The target is azurin from Gammaproteobacteria: MKIKLWLASTALAFSFNAFAGTCSFDIAVMDALKFSKPSITISKSKCDKVTINLMHIGKLPKTTMGHNWVLTKSTDVEAAALAGQMAGVASNFVLMGDKRIIASTKIIGGGESTSITFDTKMLMTGGGYTYFCSFPGHHYIMKGMFIVNP

Starting nanobody: AVQLQASGGGFVQPGGSLRLSCAASGFTFSLYRMGWFRQAPGKEREFVSAISANGAYSYYADSVKGRFTISRDNSKNTVYLQMNSLRAEDTATYYCARDNGSEEIRLSDPADYAVWGQGTQVTVSS

A model of the two together, with the target as the first chain:
């Protein structure tokens, strides 16, 4: 009884770093230039790490309708997307060593799924972050807000 | 022990419906994509459907799209397959499967699934 009250108010929070540390999000991409969500919101106090599970629910191959999930500061989207386009398909349209890239997945096509886990320690509460697809030409439309709360 | 147990199969007339269930135990269910596959006598195992880890998104073989619906309840560690408008060619043993946990998987490839249920028989006959 006392432990249940503590779980509701205090005690289990002290021991649950391993349980509360990773926040997971399923995101679909498709045979269109869109993510299944317009935004993702995390709480830094609850999410030490974030996992993005990307599923392509379309039918077109990655050579024609390939998508990835790339996270940058909102002000870096255009520059990172253009650098990735120039880096080419062998790099999943992400420039190797690009310091603007917070996290990125591989390019996937219809019937494929991929994931990425990244640390949130360097993200700023209230900072402006955007996720986008860096496949050539997609970032203009295919993006969403990544919101970091306390 | 890691286990998947499929149930809900049976005999049904063409045009009928069945709902399959797959109970999971021994692993953290909500971390894995789940799939349904089927195998008719003399045929290779074929993909039916897959569902994302939190259940929000699904992928279907063309032959079942519009007739079958995959779903999951992570609070009950169970994945489901609602099968409507059943046809004779849907007759098979149906298997649920858990993905292999890899960073990248092909949803329709049985090689990308690491844990398999025993299967449940579905027979559609006039």
């Amino acid at each position: 009884m006392k432990i249940k009250l503590w779980l509701a108010s205090t005690a289990l929070a002290f021991s649950f770093n391993a349980f509360a540390g990773t926040c997971s999000f399923d995101i679909a991409v498709m045979d269109a230039l869109k993510f299944s969500k317009p935004s993702i919101t995390i709480s830094k106090s609850k999410c030490d790490k974030v996992t993005i599970n990307l599923m392509h629910i379309g039918k077109l191959p990655k050579t024609t309708m390939g998508h990835n999930w790339v996270l940058t500061k909102s002000t870096d989207v255009e520059a990172a997307a253009l650098a990735g386009q120039m880096a080419g398909v062998a790099s999943n349209f992400v420039l190797m060593g690009d310091k603007r890239i917070i996290a990125s997945t591989k390019i996937i096509g219809g019937g494929e799924s991929t994931s990425i886990t990244f640390d949130t320690k360097m993200l700023m509460t209230g900072g402006g972050y955007t996720y986008f697809c860096s496949f050539p030409g997609h970032h203009y439309i295919m993006k969403g807000m990544f919101i970091v709360n306390p | 022990a890691v286990q998947l147990q499929a149930s809900g199969g049976g005999f049904v007339q063409p045009g009928g419906s069945l709902r399959l269930s797959c109970a999971a135990s021994g692993f953290t269910f909500s971390l894995y994509r789940m799939g349904w596959f089927r195998q008719a006598p003399g045929k290779e195992r074929e993909f039916v459907s897959a569902i994302s880890a939190n259940g929000a998104y699904s992928y279907y073989a063309d032959s079942v799209k519009g007739r079958f619906t995959i779903s999951r309840d992570n609070s009950k560690n169970t994945v489901y397959l609602q099968m409507n408008s059943l046809r004779a060619e849907d007759t098979a043993t149906y298997y649920c499967a858990r993905d292999n946990g890899s960073e990248e998987i092909r949803l329709s490839d049985p090689a990308d699934y690491a844990v398999w249920g025993q299967g449940t028989q579905v027979t559609v006959s006039s």

Nothing here is measured: every structure and every effect on binding comes from a prediction model.

Round one is N54S, numbering sequentially along each chain. Following this swap, the binder is predicted to bind far more tightly. In CDR2, Asn54 already rests against target Asp26 and makes a backbone hydrogen bond to it. Serine keeps both contacts and adds a bond from its hydroxyl, while binder Glu104 settles against target Lys106 and Thr114 and eases away from the like charge of Glu112. The gain may owe as much to that shift as to the new bond. This variant becomes the template, the best design so far and the base for further swaps.

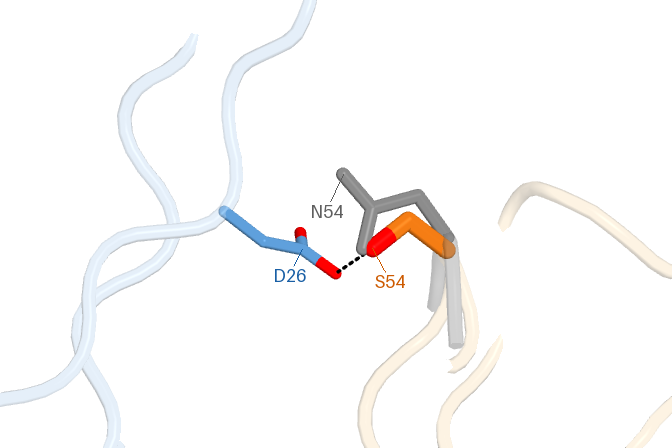
N54S beside target Asp26, with the old side chain in gray, the new one in orange and the target in blue. The close-ups each come from a single predicted structure, whose polar contacts are dashed; the text goes by what most predictions agree on, which may be fewer bonds.

Round two pairs E103R with L107Y in CDR3, and the predicted verdict is strongly destabilizing for binding. In the template, Glu103 and Leu107 pair their backbones with those of target Ser115 and Gly111, respectively, and the leucine also lies against target Met55. The variant has no reliable pose, and this round cannot divide the blame. Both swaps are dropped.

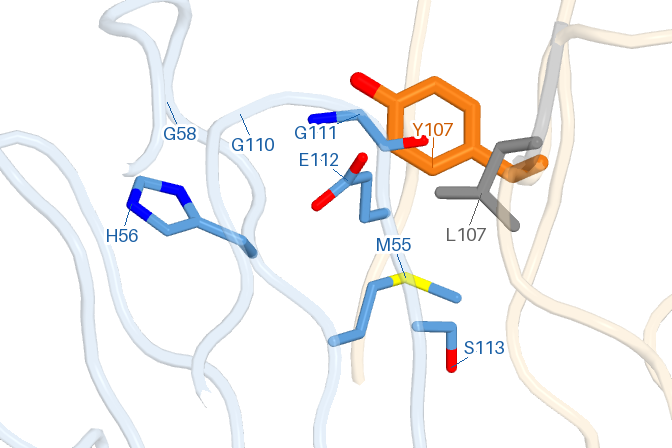
L107Y, with the variant laid onto the template's pose, near target Met55, His56 and Gly110 to Ser113.

With I105K in round three, the binder is expected to rank far below the template. Lysine preserves the main-chain hydrogen bond to target Ser113, but binder Arg33 loses its packing against that serine, and binder Glu104 its contact with target Thr114. Those small losses hardly explain so large a drop. Ile105 stays.

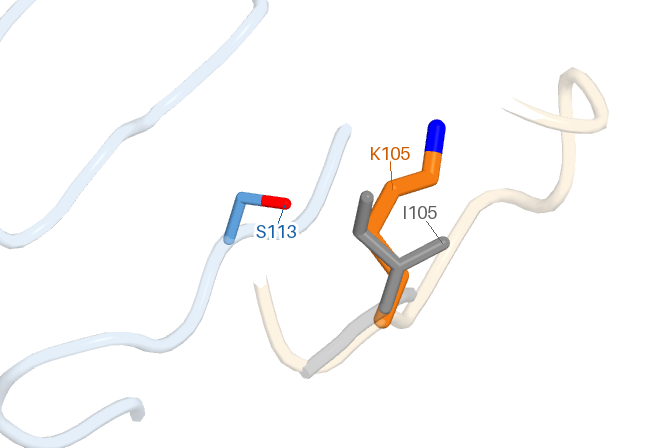
I105K next to target Ser113.

Following S54N and E104G in round four, predicted binding is far weaker, and the model cannot place the binder with confidence. The first swap undoes round one. The second removes a side chain that forms a salt bridge with target Lys106 and touches Thr114. Since the reversion alone is costly in this background, glycine's share is unknown. Neither is kept.

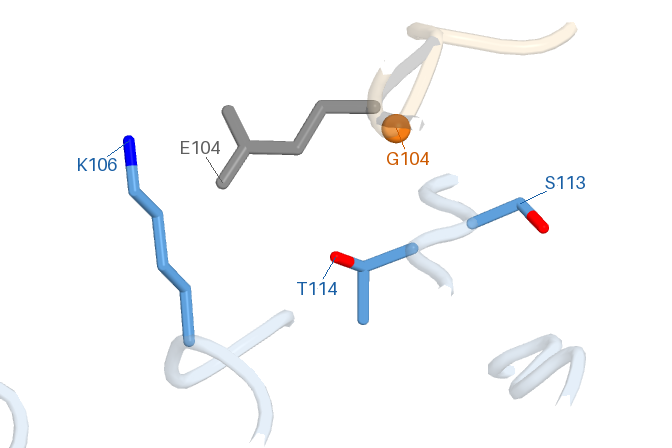
E104G, with the variant laid onto the template's pose, near target Lys106, Ser113 and Thr114.

The change in round five is Y57D, which is computed to be strongly destabilizing for binding. Tyr57 in CDR2 spreads across target Asp26, Ile27, Ala28 and Ser36, and hydrogen bonds to that serine. The aspartate variant yields no trustworthy pose. Plausibly it is too small to cover the patch, and its charge would be unwelcome beside Asp26. The template keeps its tyrosine.

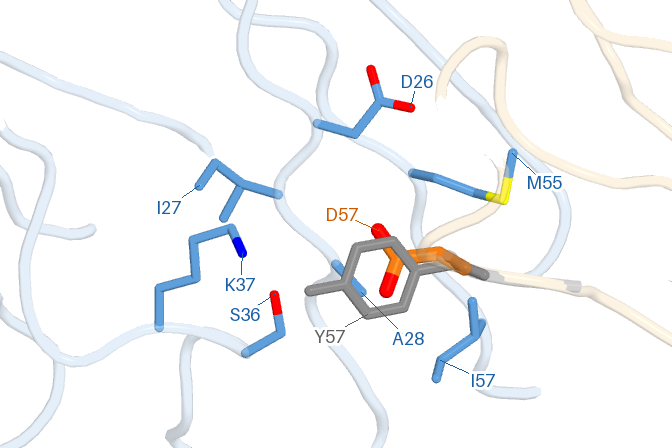
Y57D among target residues including Asp26, Ile27, Ala28 and Ser36.

With L107V in round six, the modelled binder ranks far below the template. Leu107 contacts target Met55 and Gly111, whereas the valine version finds no dependable placement. Valine is also hydrophobic but is a carbon shorter, so it may not reach the methionine. Leucine is retained.

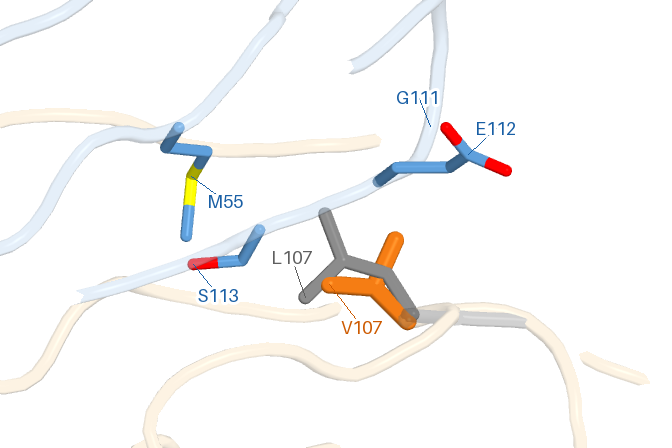
L107V, with the variant laid onto the template's pose, near target Met55 and Gly111 to Ser113.

Round seven tries R33I in CDR1, after which the binder is predicted to hold the target much more tightly. Arginine touches target Met55 and Ser113 and hydrogen bonds to the latter. Isoleucine keeps only the Met55 contact, and binder Glu104 also stops touching target Thr114. A compact hydrocarbon may simply suit methionine better than a long, charged side chain, which is costly to strip of water, even at the price of a hydrogen bond. Ile33 joins Ser54 in the template.

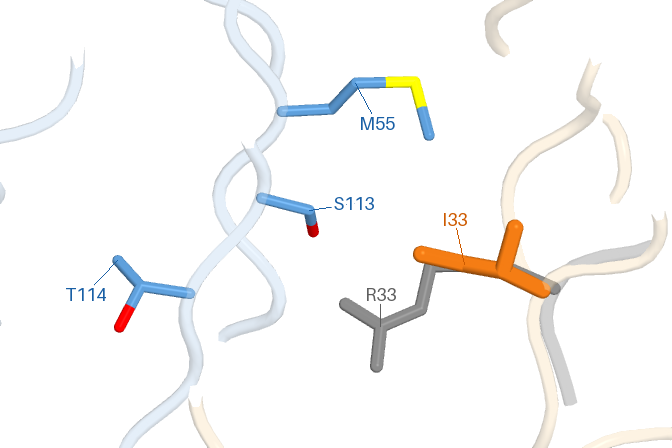
R33I beside target Met55, Ser113 and Thr114.

Round eight takes L107Y on its own, and the computed verdict is a large loss of binding. No convincing pose emerges. The space leucine occupies between target Met55 and Gly111 is probably too tight for an aromatic ring. Tyrosine alone could therefore account for round two, although that does not clear E103R. The template is unchanged.

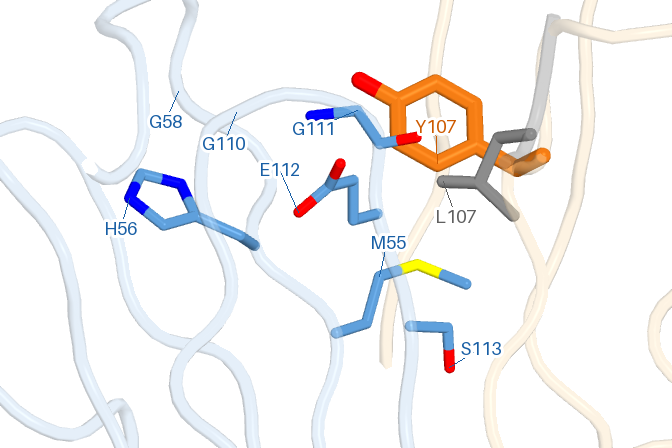
L107Y, with the variant laid onto the template's pose, among target Met55, Gly58, Gly111 and their neighbours.

With Y59N in round nine, the binder is predicted to rank far below the template. Its Tyr59, in CDR2, lies against target Ile57, Lys59 and Gly111. With asparagine there, the nanobody docks differently and the new residue meets target Met96. This suggests that the broad ring helps hold the original orientation, and the swap is discarded.

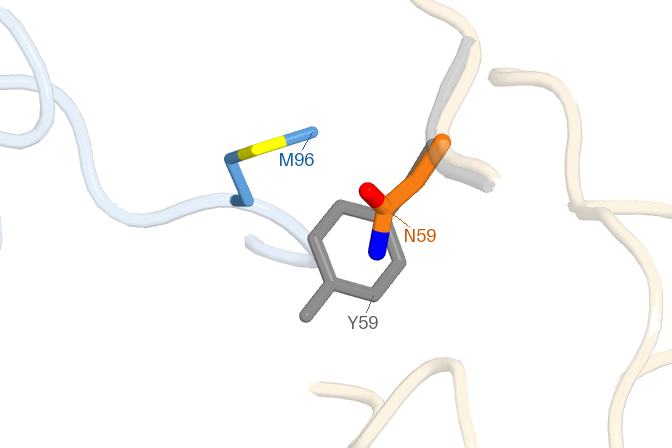
Y59N near target Met96, with the old binder laid onto the new pose.

Following A53Y and I105N in round ten, the binder is expected to bind less tightly. Both positions keep their backbone hydrogen bonds, to target Asp26 and Ser113 respectively. The new tyrosine adds packing against target Asp26 and Asn53, while binder Ser54 loses its own against Asp26. The ring may crowd its neighbour, or position 105 may prefer a nonpolar residue, but the pair cannot tell us which. Neither goes forward.

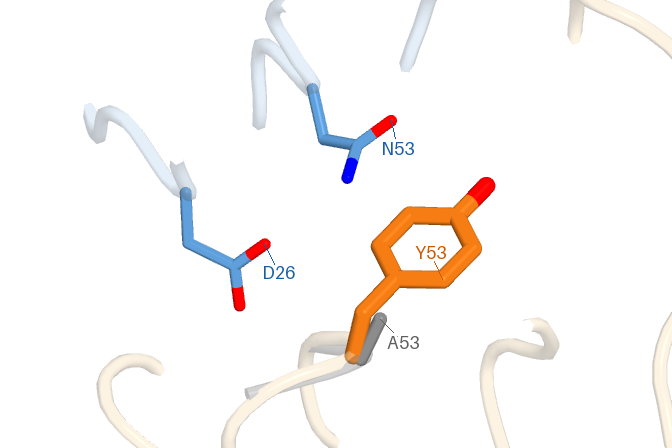
A53Y beside target Asp26 and Asn53.

Round eleven's change is I33Y, and the model finds it strongly destabilizing for binding. Isoleucine's contact with target Met55 gives way to a complex with no reliable geometry. As at position 107, a rigid ring may be too bulky beside this methionine. Ile33 remains.

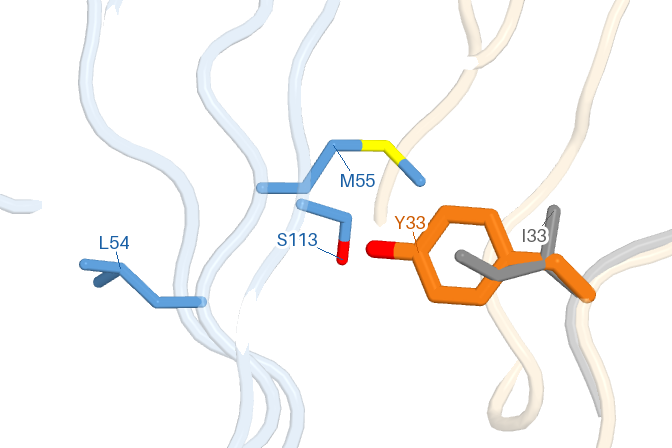
I33Y, with the variant laid onto the template's pose, near target Leu54, Met55 and Ser113.

With Y57T in round twelve, the binder's predicted rank is far below the template's. The docking changes, and instead of covering target Asp26 to Ala28 and Ser36, the residue only grazes target Ser104. Threonine is uncharged and has a hydroxyl, so loss of the ring is the simplest explanation for both this result and Y57D. Tyr57 stays.

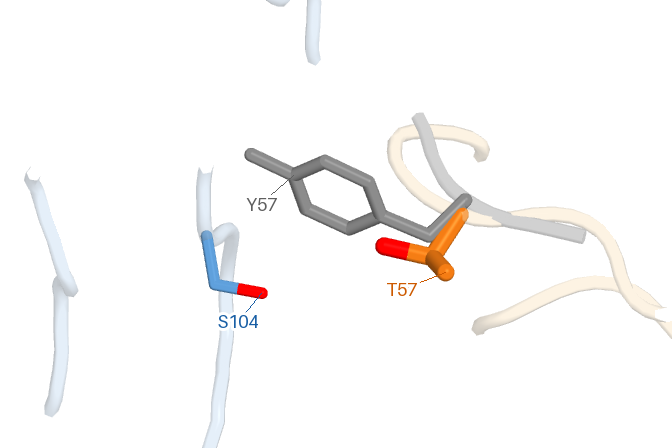
Y57T near target Ser104, with the old binder laid onto the new pose.

Following A53R and E104Y in round thirteen, the binder is predicted to bind more tightly. Arg53 retains the backbone bond to target Asp26 and reaches target Asn53, touching it and forming a hydrogen bond. Tyr104 gives up the salt bridge to target Lys106, but lies against target Ile108 and Glu112 and hydrogen bonds to the glutamate. A tyrosine plausibly suits those hydrophobic and acidic neighbours better than another acid does, though neither swap can be credited alone. Both enter the template.

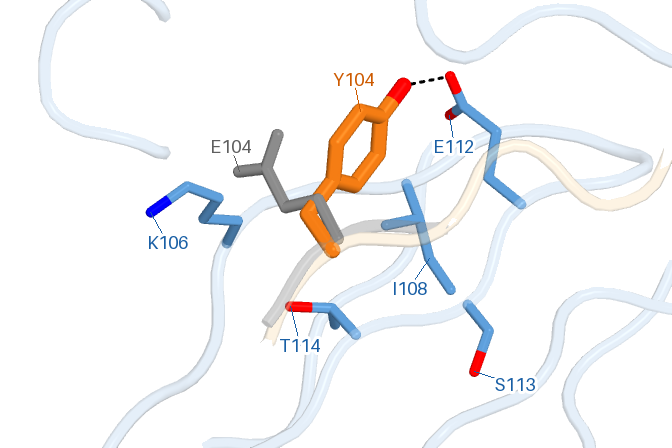
E104Y among target residues including Lys106, Ile108 and Glu112.

Round fourteen brings S52I in CDR2, with a predicted verdict of roughly neutral for binding. Serine hydrogen bonds to target Asp26 and touches Met55. Isoleucine trades that bond for packing against target Asp26 and Asn53, while still touching Met55. Meanwhile binder Ile33 loses its Met55 contact and Arg53 its backbone bond to Asp26. Gains and losses appear to cancel, and serine is kept.

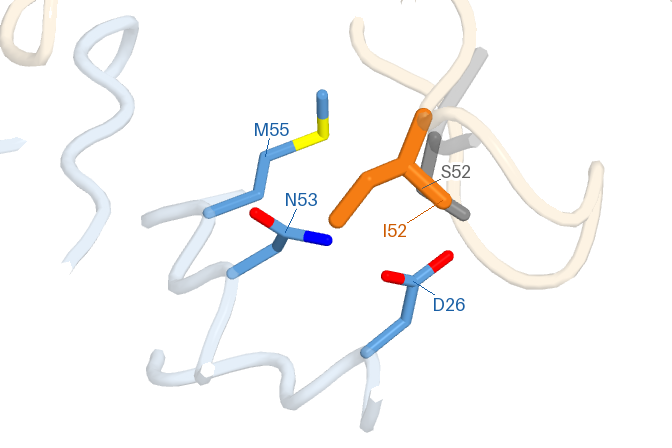
S52I beside target Asp26, Asn53 and Met55.

With L107I in round fifteen, the binder is expected to rank alongside the template. Isoleucine preserves the contacts with target Met55, Gly111 and Glu112, including the backbone bond to Gly111, and also touches Ser113. Binder Arg53 loses its hydrogen bond to target Asn53. Set against valine and tyrosine, this points to a site that wants an aliphatic residue of leucine's size. Leu107 stays.

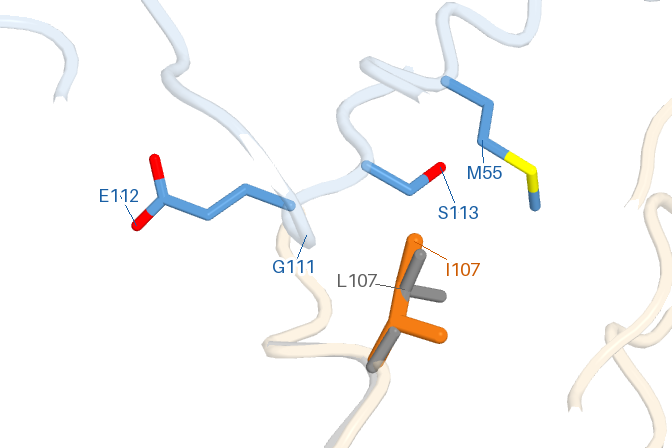
L107I beside target Met55 and Gly111 to Ser113.

Following S54D in round sixteen, modelled binding is about as tight as the template's. Aspartate keeps the packing and backbone bond to target Asp26, but loses the hydroxyl's bond and brings two negative charges together. The contacts do not explain why that is tolerated. The template retains Ser54.

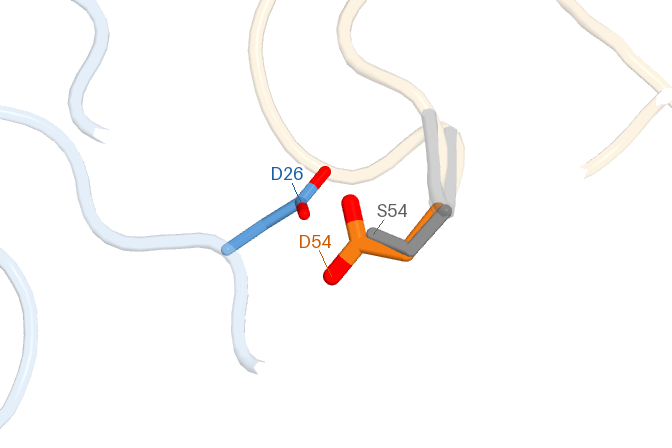
S54D next to target Asp26.

Round seventeen combines S54N with Y57F, and the computed verdict is about neutral. The side-chain hydrogen bonds to target Asp26 and Ser36 disappear, yet phenylalanine covers the same patch as tyrosine, supporting the idea that the ring is what matters. Asparagine's tolerance contrasts with round one, so serine's advantage may depend on the surrounding sequence, or phenylalanine may offset its loss. Neither swap is adopted.

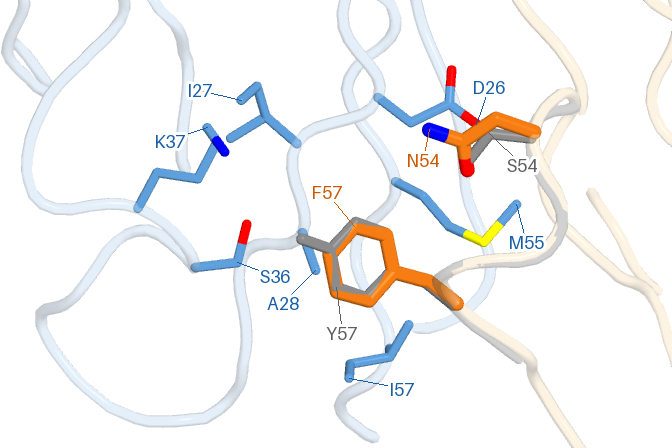
Y57F and S54N, with target residues including Asp26, Ile27, Ala28 and Ser36.

The best design overall is round thirteen's, carrying R33I, A53R, N54S and E104Y. It has a confidently modelled interface and is predicted to bind far better than the start.

Final sequence: AVQLQASGGGFVQPGGSLRLSCAASGFTFSLYIMGWFRQAPGKEREFVSAISRSGAYSYYADSVKGRFTISRDNSKNTVYLQMNSLRAEDTATYYCARDNGSEYIRLSDPADYAVWGQGTQVTVSS

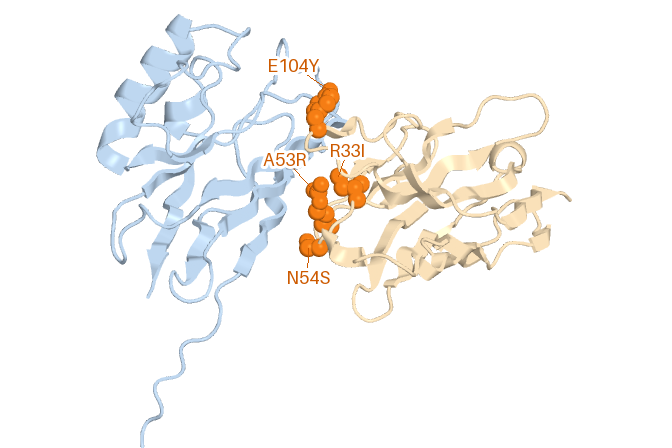
The whole final complex, with the target in pale blue, the binder in pale orange and the side chains that differ from the start as orange spheres.

For this face of azurin, the predictions favor medium-sized aliphatic side chains around target Met55: isoleucine at binder position 33, and leucine or isoleucine at 107. They also favor aromatic rings at binder positions 57 and 59, the first over target Asp26 to Ala28 and Ser36, the second against target Ile57, Lys59 and Gly111. CDR3 pairs its backbone with target Gly111, Ser113 and Ser115, with isoleucine the best residue tried at 105, while framework Tyr60 and Asp62, never varied, engage target Lys59. Binder Arg53 and Tyr104 are favored as a pair. Serines at 52 and 54 suit target Asp26, though both positions accept some change in the final background.

The predictions argue against tyrosine at 33 or 107, arginine at 33, valine at 107, lysine at 105, and small polar replacements for either CDR2 ring. Here, side-chain size and fit appear to matter more than individual side-chain hydrogen bonds.